Substitutions in a minibinder against a Brevibacillus laterosporus DUF2577 protein

The target is a DUF2577 domain-containing protein from Brevibacillus laterosporus.

Target sequence: MSLLRAIKQVSQGVNDSQSPVAVLFGTVEKIDPLEVNIEQKLLLTEEFLIFPEAVQKYEFEEGNKLLLLRMQGGNSFVILDRV

Starting binder: SAARNANGYSPEEAREIARVARRHVRRILGDDPGVPPADIEEFERLPPEEIAANADDLFTALLKRYLAQ

Modelled complex:
């Protein structure tokens, strides 16, 4: 009811329920360049991936599992962390 | 569509989502003077299933704050 609710209200004021925003799991298929497979259906290359500072120091390896956020329009995916 | 995100996570997935969410909440809001430390601690104690059920909105809001500066 407190911090979580306040954060959600900020998001919903900007992010419509029609938005394709979703939290997804993926697997690193390849490095150099990085390729990530979302739920064994969609292969993402680097132009679709966003690397926040929190994950920039990771050395990803094939088979690593990732948590991602699919952003507006479905054309951008933020790597949130390794899981 | 993405309608399954509210109820579609296994317990292990919910724990993983919660761990990531707690990390981002602390990294982004932990130094914000408008956010009391006790509120962050309360968030970190939420059940993983509750955090995961709200993850789409949570990460969207956190990233928009972080990126929109």
């Amino acid at each position: 009811m407190s911090l979580l609710r306040a954060i959600k209200q900020v998001s919903q004021g900007v992010n419509d329920s029609q938005s394709p925003v979703a939290v997804l799991f993926g697997t690193v298929e390849k490095i150099d360049p990085l390729e990530v497979n979302i739920e064994q259906k969609l292969l993402l290359t680097e132009e679709f991936l966003i690397f926040p500072e929190a994950v920039q120091k990771y050395e990803f390896e094939e088979g690593n599992k990732l948590l991602l956020l699919r952003m507006q329009g479905g054309n951008s995916f933020v790597i949130l962390d390794r899981v | 569509s993405a309608a399954r995100n509210a109820n579609g996570y296994s317990p292990e997935e919910a724990r993983e989502i919660a761990r990531v969410a707690r990390r981002h909440v602390r990294r982004i809001l932990g130094d914000d003077p408008g956010v009391p430390p006790a509120d962050i601690e309360e968030f970190e104690r939420l059940p993983p299933e509750e955090i995961a059920a709200n993850a789409d909105d949570l990460f969207t809001a956190l990233l928009k704050r972080y990126l929109a500066q």

Every structure and binding outcome here comes from computation, and none has been measured.

The first variant combines Asp56Ala and Lys64Asn in binder helix 3. Asp56 hydrogen bonds to the backbone of target Val23, and Lys64 rests against target Val14. The modelled interface after these substitutions is plausibly more stable, so this becomes the parent sequence. Ala56 meets target Val21, Asn64 has no steady partner, and binder Arg19 loses its salt bridge to target Asp81. Removing a charge beside nonpolar valines may help, though neither substitution is tested alone.

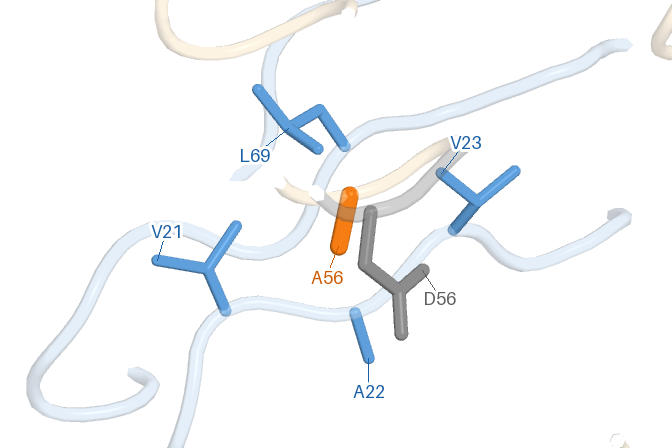
Asp56Ala near target Val21 and Val23, with the old side chain gray, the new one orange and target residues blue. Here and below, any dashes link polar atoms that lie close in one sampled model; the text counts only contacts that most of the models share.

Next come Leu46Ala, Phe59Asp and Gln69Lys. Loop residue Leu46 touches target Leu4, Phe59 in helix 3 sits against target Val23, Leu67, Leu69 and Leu80, and Gln69 has no steady contact. Predicted affinity goes down sharply, and no reliable binding pose emerges. Burying a carboxylate among leucines is costly, which makes Phe59Asp the main suspect.

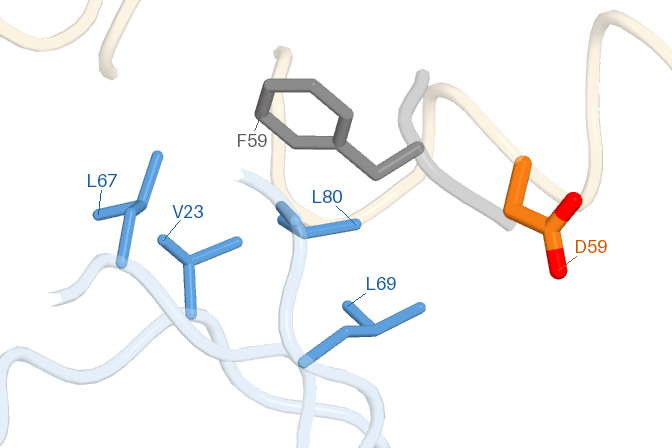
Phe59Asp, overlaid on the parent pose, among target Val23, Leu67, Leu69 and Leu80.

Asn54Ile and Ala55Leu change neighbours in helix 3. Asn54 touches target Leu4 and hydrogen bonds to target Lys8, while Ala55 faces target Val23. This variant's affinity is estimated to be far below that of the parent sequence. Its placement is too uncertain to assign contacts, but a lost hydrogen bond or crowding at position 55 could be responsible.

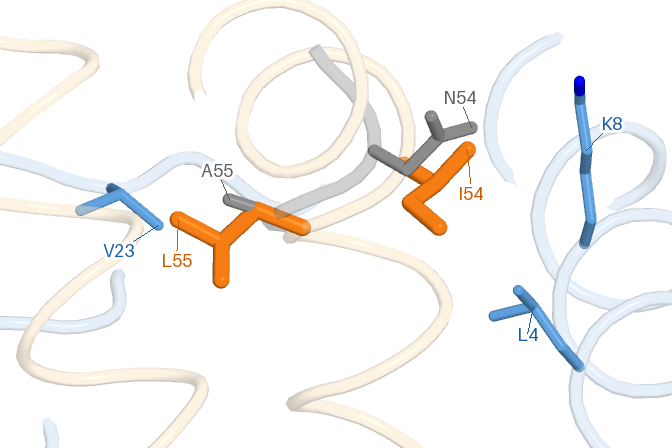
Asn54Ile and Ala55Leu with target Leu4, Lys8 and Val23.

Tyr9Leu, Ala56Asp and Asp57Pro follow. Loop residue Tyr9 lies against target Phe25 and bonds to the target's Val23 backbone, while Ala56 and Asp57 touch target Val21 and Ser11, respectively. The interface is predicted to be much less stable, with no trustworthy pose. Proline may distort helix 3, although losing the aromatic ring and restoring a charge could also contribute.

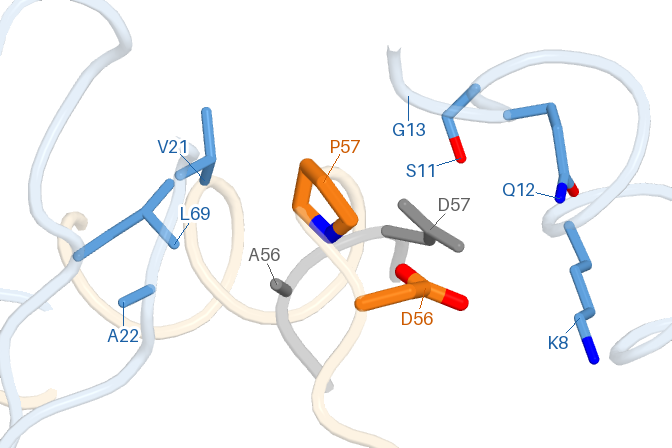
Asp57Pro and Ala56Asp, overlaid on the parent pose, near target Ser11 and Val21.

Another variant carries Ile17Asn, Leu58Phe and Ala61Ser. Ile17 in helix 1 contacts target Val23, Phe25 and Leu67, Leu58 meets target Ile7, and Ala61 grazes target Ile7 and Ser11. Predicted affinity falls steeply, and the binder cannot be placed with confidence. A likely culprit is Asn17, whose polar amide poorly matches that hydrophobic patch.

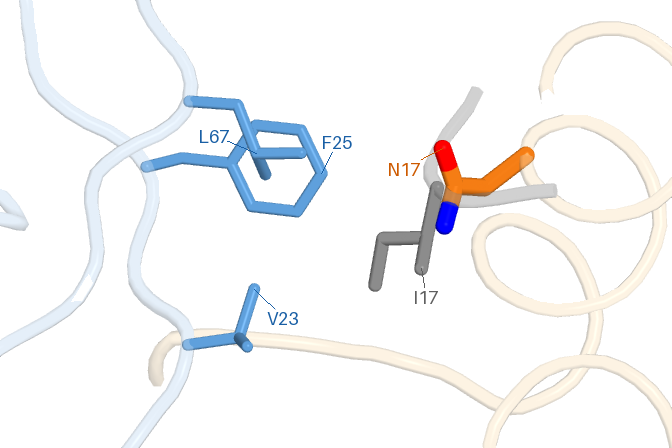
Ile17Asn, overlaid on the parent pose, beside target Val23, Phe25 and Leu67.

Val35Ile arrives with Ala56Leu and Asp57Gln. Loop residue Val35 only brushes target Leu3, while Ala56 and Asp57 meet target Val21 and Ser11. Estimated affinity is lower than the parent's. Ile35 now reaches target Leu3, Leu56 adds target Ala22 and Gln57 moves to target Lys8, but binder Ile17 and Ala55 both lose target Val23. The new contacts may come at the expense of more useful central packing.

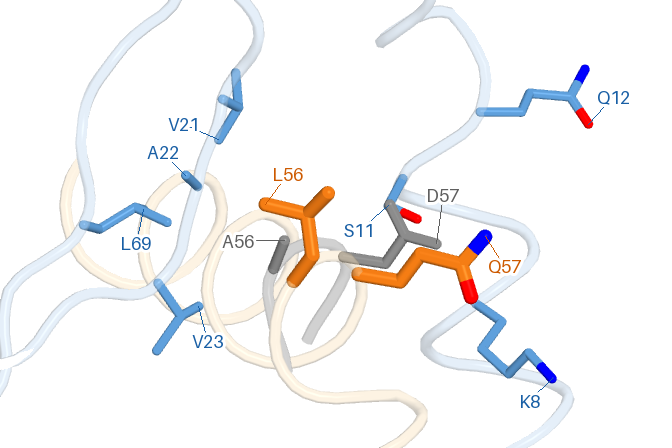
Ala56Leu and Asp57Gln with target Lys8, Ser11, Val21 and Ala22.

Glu13Asn and Ala56Val alter a helix 1 contact with target Phe25 and a helix 3 contact with target Val21. The modelled interface is plausibly as stable as before, and the parent sequence stays. Asn13 keeps its partner and Val56 adds target Ala22, while binder Phe59 loses target Val23, so gain and loss may cancel.

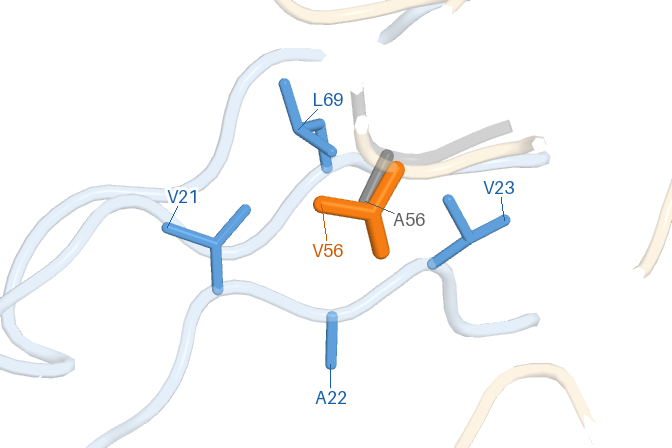
Ala56Val beside target Val21, Ala22 and Val23.

Glu44Met, Ala52Pro and Asp57Arg come together. Of the old residues, only Asp57 has a steady contact, with target Ser11. Predicted affinity goes down by a large margin. Arg57 still touches that serine, but the pose shifts and binder Asn54 loses its packing with target Leu4 and its bond to target Lys8. Proline might disturb helix 3, or arginine might repel the nearby target lysine.

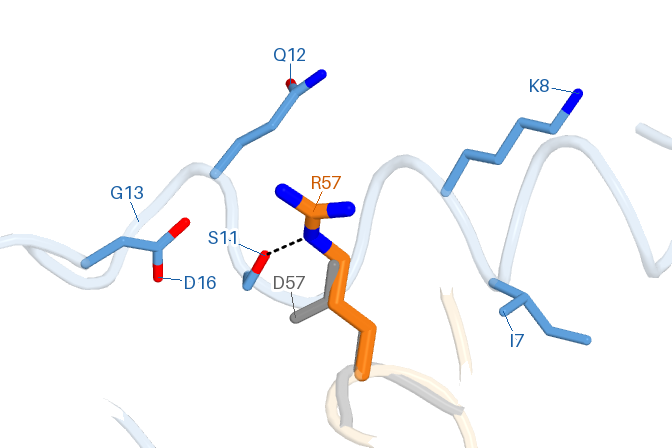
Asp57Arg near target Lys8 and Ser11.

With Ile40Trp and Phe59Val, the residues replaced are a helix 2 isoleucine skimming target Leu3 and the ring covering target Val23, Leu67, Leu69 and Leu80. Affinity is estimated to be far lower than the parent's. Trp40 settles against target Leu3, but Val59 retains only target Leu80, and contacts elsewhere rearrange. Valine is probably too small here, suggesting that position 59 needs bulk as well as hydrophobicity, though Trp40 may share the blame.

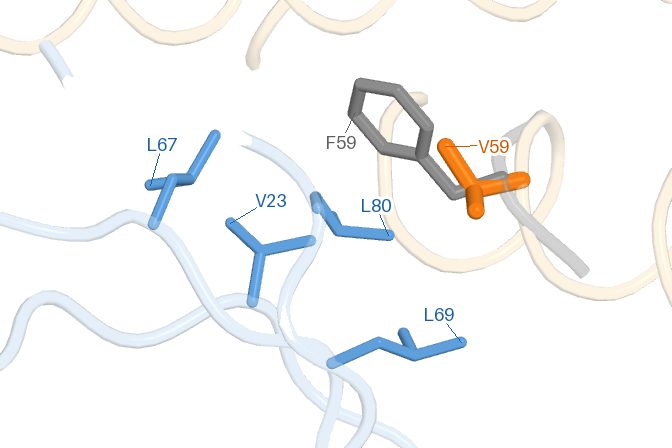
Phe59Val among target Val23, Leu67, Leu69 and Leu80.

Leu29Gln in helix 1 and Phe43Ala in helix 2 replace residues touching target Leu3 and Leu4, respectively. The computed interface is plausibly less stable. Gln29 disengages, Ala43 keeps its partner, and the binder shifts, loosening its Asn54 and Phe59 contacts. A new salt bridge from binder Glu16 to target Lys65 apparently cannot offset thinner hydrophobic cover on the target helix.

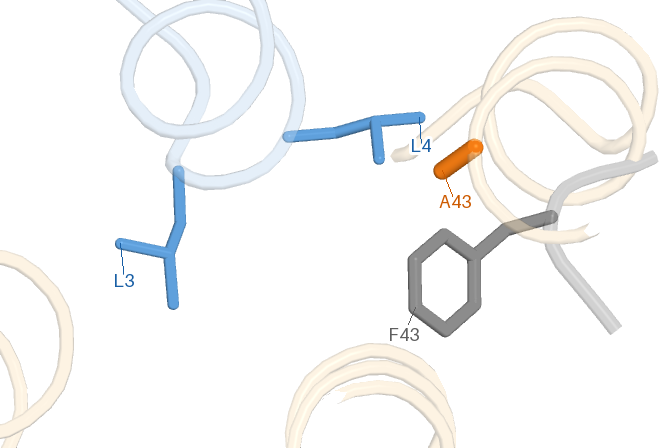
Phe43Ala beside target Leu3 and Leu4.

Asp57His and Tyr66Phe both lie in helix 3, where Asp57 touches target Ser11 and Tyr66 skirts target Pro52, Glu53 and Ala54. Predicted affinity stays about the same, and neither is kept. His57 hydrogen bonds to target Ser11, while Phe66 has no steady contact. A bond at the rim may add little because water competes for it.

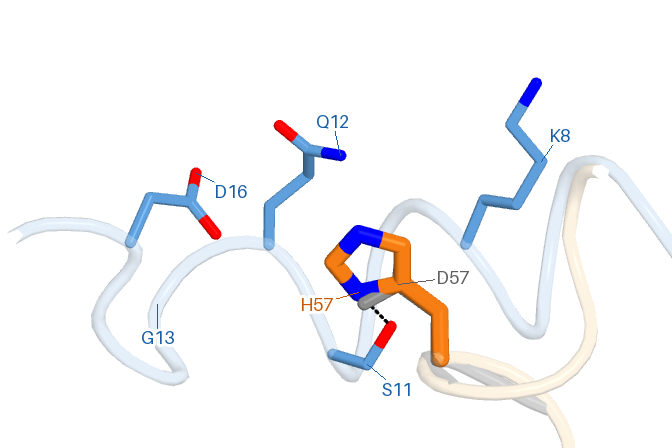
Asp57His near target Lys8, Ser11 and Gln12.

Tyr9Phe and Glu16Ala change two residues flanking target Phe25. Tyr9 also bonds to the target's Val23 backbone, and Glu16 in helix 1 also touches target Val83. This variant's affinity is estimated to be higher, and it becomes the parent sequence. Phe9 trades the hydrogen bond for packing against target Val23 and Ala16 keeps both partners, although binder Phe59 loses target Val23. Both substitutions remove polar groups beside a greasy surface, so either could lower the cost of shedding water.

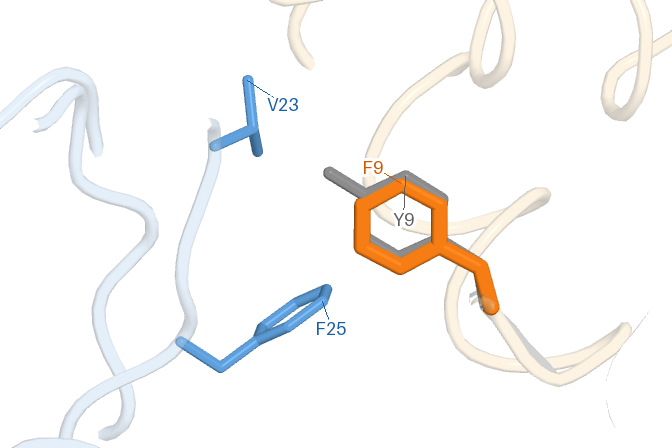
Tyr9Phe against target Val23 and Phe25.

Ser10Thr is then combined with two reversions, Ala16Glu and Ala56Asp. Loop residue Ser10 has no steady partner, Ala16 touches target Phe25 and Val83, and Ala56 touches target Val21. The modelled interface is plausibly less stable. These positions keep the same partners, so contacts alone do not explain it. Returning carboxylates to nonpolar surroundings is a reasonable guess.

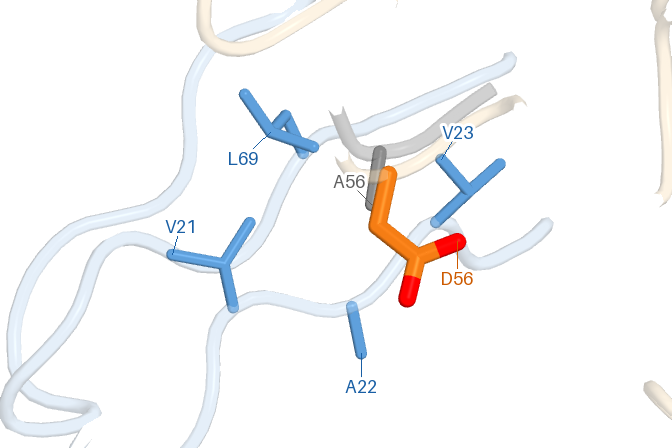
Ala56Asp near target Val21, Val23 and Leu69.

Asp57Glu and Leu58Ile are next. In the current parent, Asp57 hydrogen bonds with target Ser11 and Asn15, and Leu58 touches target Ile7. Predicted affinity is essentially unchanged, so the parent stays. Glu57 rests on target Ser11 without those bonds, and Ile58 gains target Leu4 as binder Phe43 loses it, which looks like an even trade.

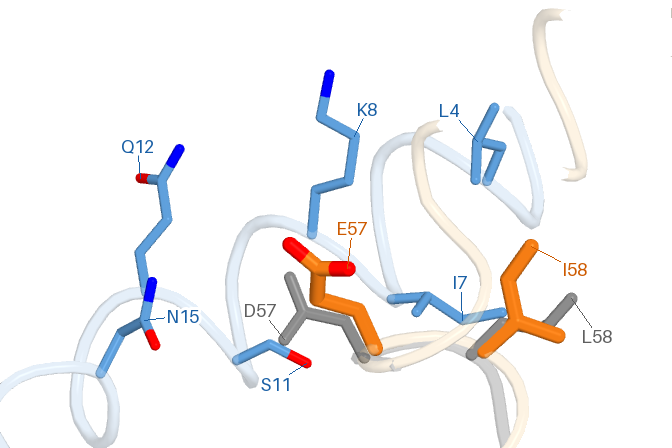
Asp57Glu and Leu58Ile with target Leu4, Ile7, Ser11 and Asn15.

Further along helix 3, Ala61Gly removes a methyl group touching target Ile7, and Asn64Arg replaces a residue with no steady contact. Estimated affinity is close to the parent's, and the variant is not adopted. Gly61 hardly reaches the target, but Arg64 meets target Val10, and binder Thr60 and Leu62 pick up target Ser11 and Ile7, perhaps compensating.

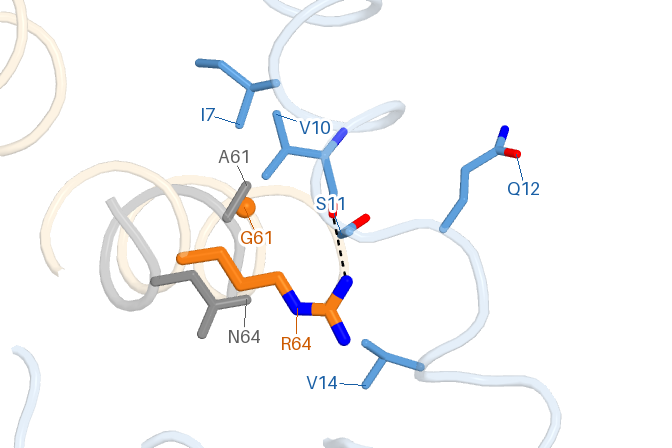
Asn64Arg and Ala61Gly facing target Ile7, Val10 and Ser11.

Ala56Pro, Ala61Gly and Tyr66Lys replace alanines touching target Val21 and Ile7, and a tyrosine now hydrogen bonded to target Glu53. The interface is predicted to be about as stable as before, leaving the parent in place. Pro56 spans target Val21, Ala22 and Val23, while Gly61 and Lys66 make only glancing contact. Position 56 seems to accept compact nonpolar side chains, even proline.

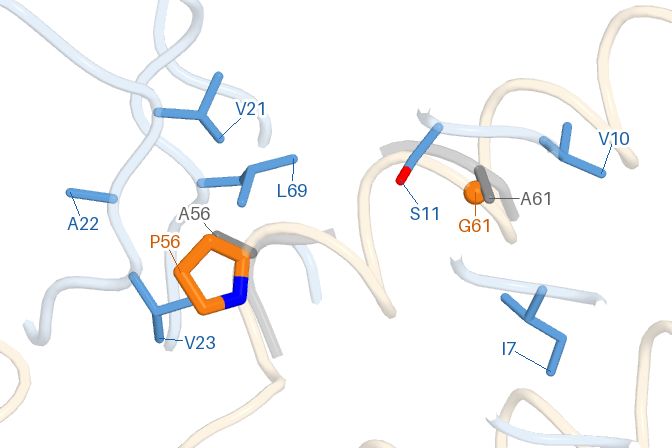
Ala56Pro and Ala61Gly with target Ile7, Val21, Ala22 and Val23.

His24Trp comes with Asp57Glu and Asn64Arg. His24 in helix 1 hydrogen bonds to target Asp81 and the target's Leu80 backbone, Asp57 bonds with target Ser11 and Asn15, and Asn64 is unengaged. Predicted affinity goes up, and all three enter the parent sequence. Trp24 keeps the backbone bond and lies against target Pro52 and Leu80, while binder Val20, Arg27 and Phe59 gain target Leu80, Ala54 and Val23, respectively. Glu57 and Arg64 make little contact and both appeared in neutral variants. That points to the indole, a larger ring that still donates a hydrogen bond, although no variant isolates it.

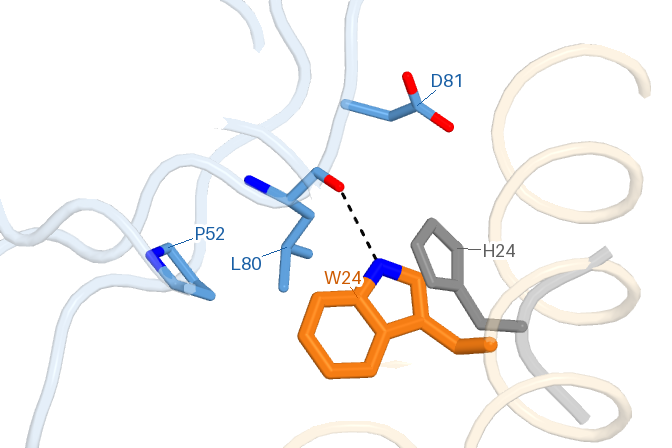
His24Trp beside target Pro52, Leu80 and Asp81.

Ala55Leu and Leu63Ile alter helix 3 residues touching target Val23 and Val78, respectively. This variant's affinity is estimated to be far below the parent's. Ile63 adds target Leu69 and Leu80, and Leu55 still touches target Val23, but binder Phe9 and Ile17 lose that valine and Ala16 loses target Phe25. Leu55 may wedge them away, which would also fit the earlier steep drop involving Ala55Leu.

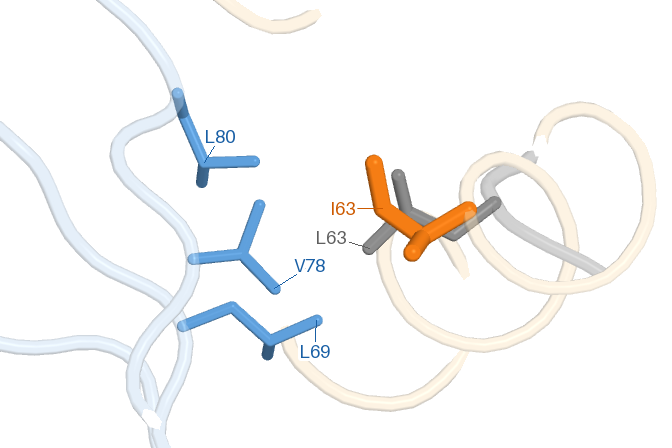
Leu63Ile among target Leu69, Val78 and Leu80.

Asp39Leu and Leu58Tyr replace a helix 2 residue grazing target Leu3 and a helix 3 residue touching target Ile7. The modelled interface is plausibly as stable as before, and neither is kept. Leu39 engages target Leu3 and Tyr58 adds target Leu4. The contacts do not explain why this extra packing brings no gain.

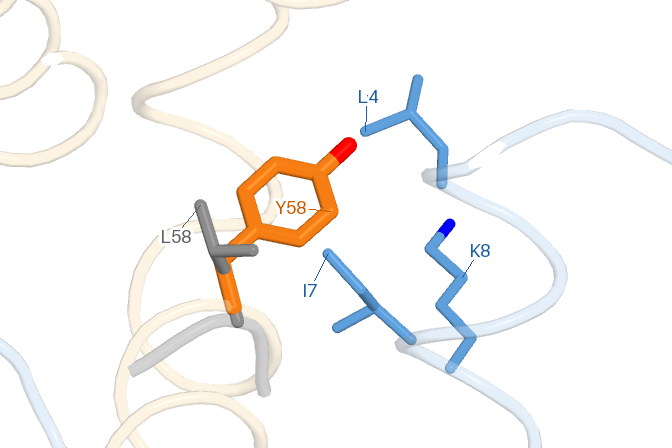
Leu58Tyr near target Leu4, Ile7 and Lys8.

The best design overall carries Tyr9Phe, Glu16Ala, His24Trp, Asp56Ala, Asp57Glu and Lys64Arg relative to the start. Its interface is confidently modelled and predicted to be far better than the original.

Final binder: SAARNANGFSPEEARAIARVARRWVRRILGDDPGVPPADIEEFERLPPEEIAANAAELFTALLRRYLAQ

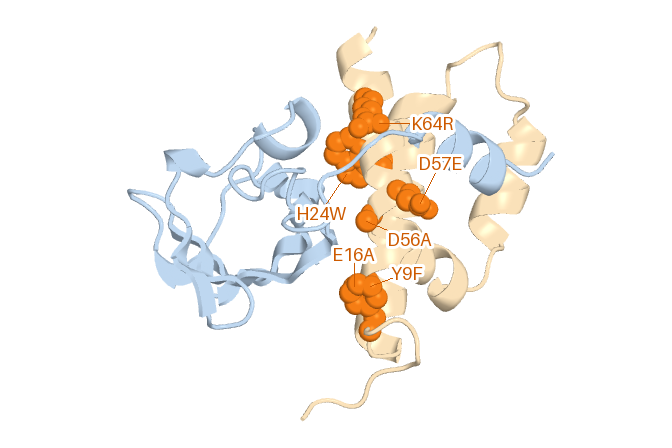
The final complex, with the target pale blue, the binder pale orange and side chains that differ from the start as orange spheres.

The predictions favor a binder that covers the target's hydrophobic strands with closely fitted nonpolar side chains. On the binder, that means aromatic Phe9 and aliphatic Ile17 over target Val23 and Phe25, Val20 and bulky Phe59 over target Leu67 and Leu80, and Trp24 combining packing with a backbone hydrogen bond at target Leu80. Binder Leu29, Phe43, Leu46 and Leu58 cover Leu3, Leu4 and Ile7 on the target helix, with isoleucine or tyrosine also tolerated at binder position 58. Polar support comes from binder Arg23 pairing with target Asp81 and binder Asn54 bonding to target Lys8.

They also favor alanine at binder positions 16 and 55 and a compact nonpolar residue at 56. Since substitutions came in groups, the things to avoid are inferences: carboxylates at 16 and 56, polar residues at 17, 29 or 59, smaller side chains at 43 or 59, leucine at 55, and proline at 52 or 57. Be especially wary of added bulk that gains local contacts while pushing other binder residues off target Val23.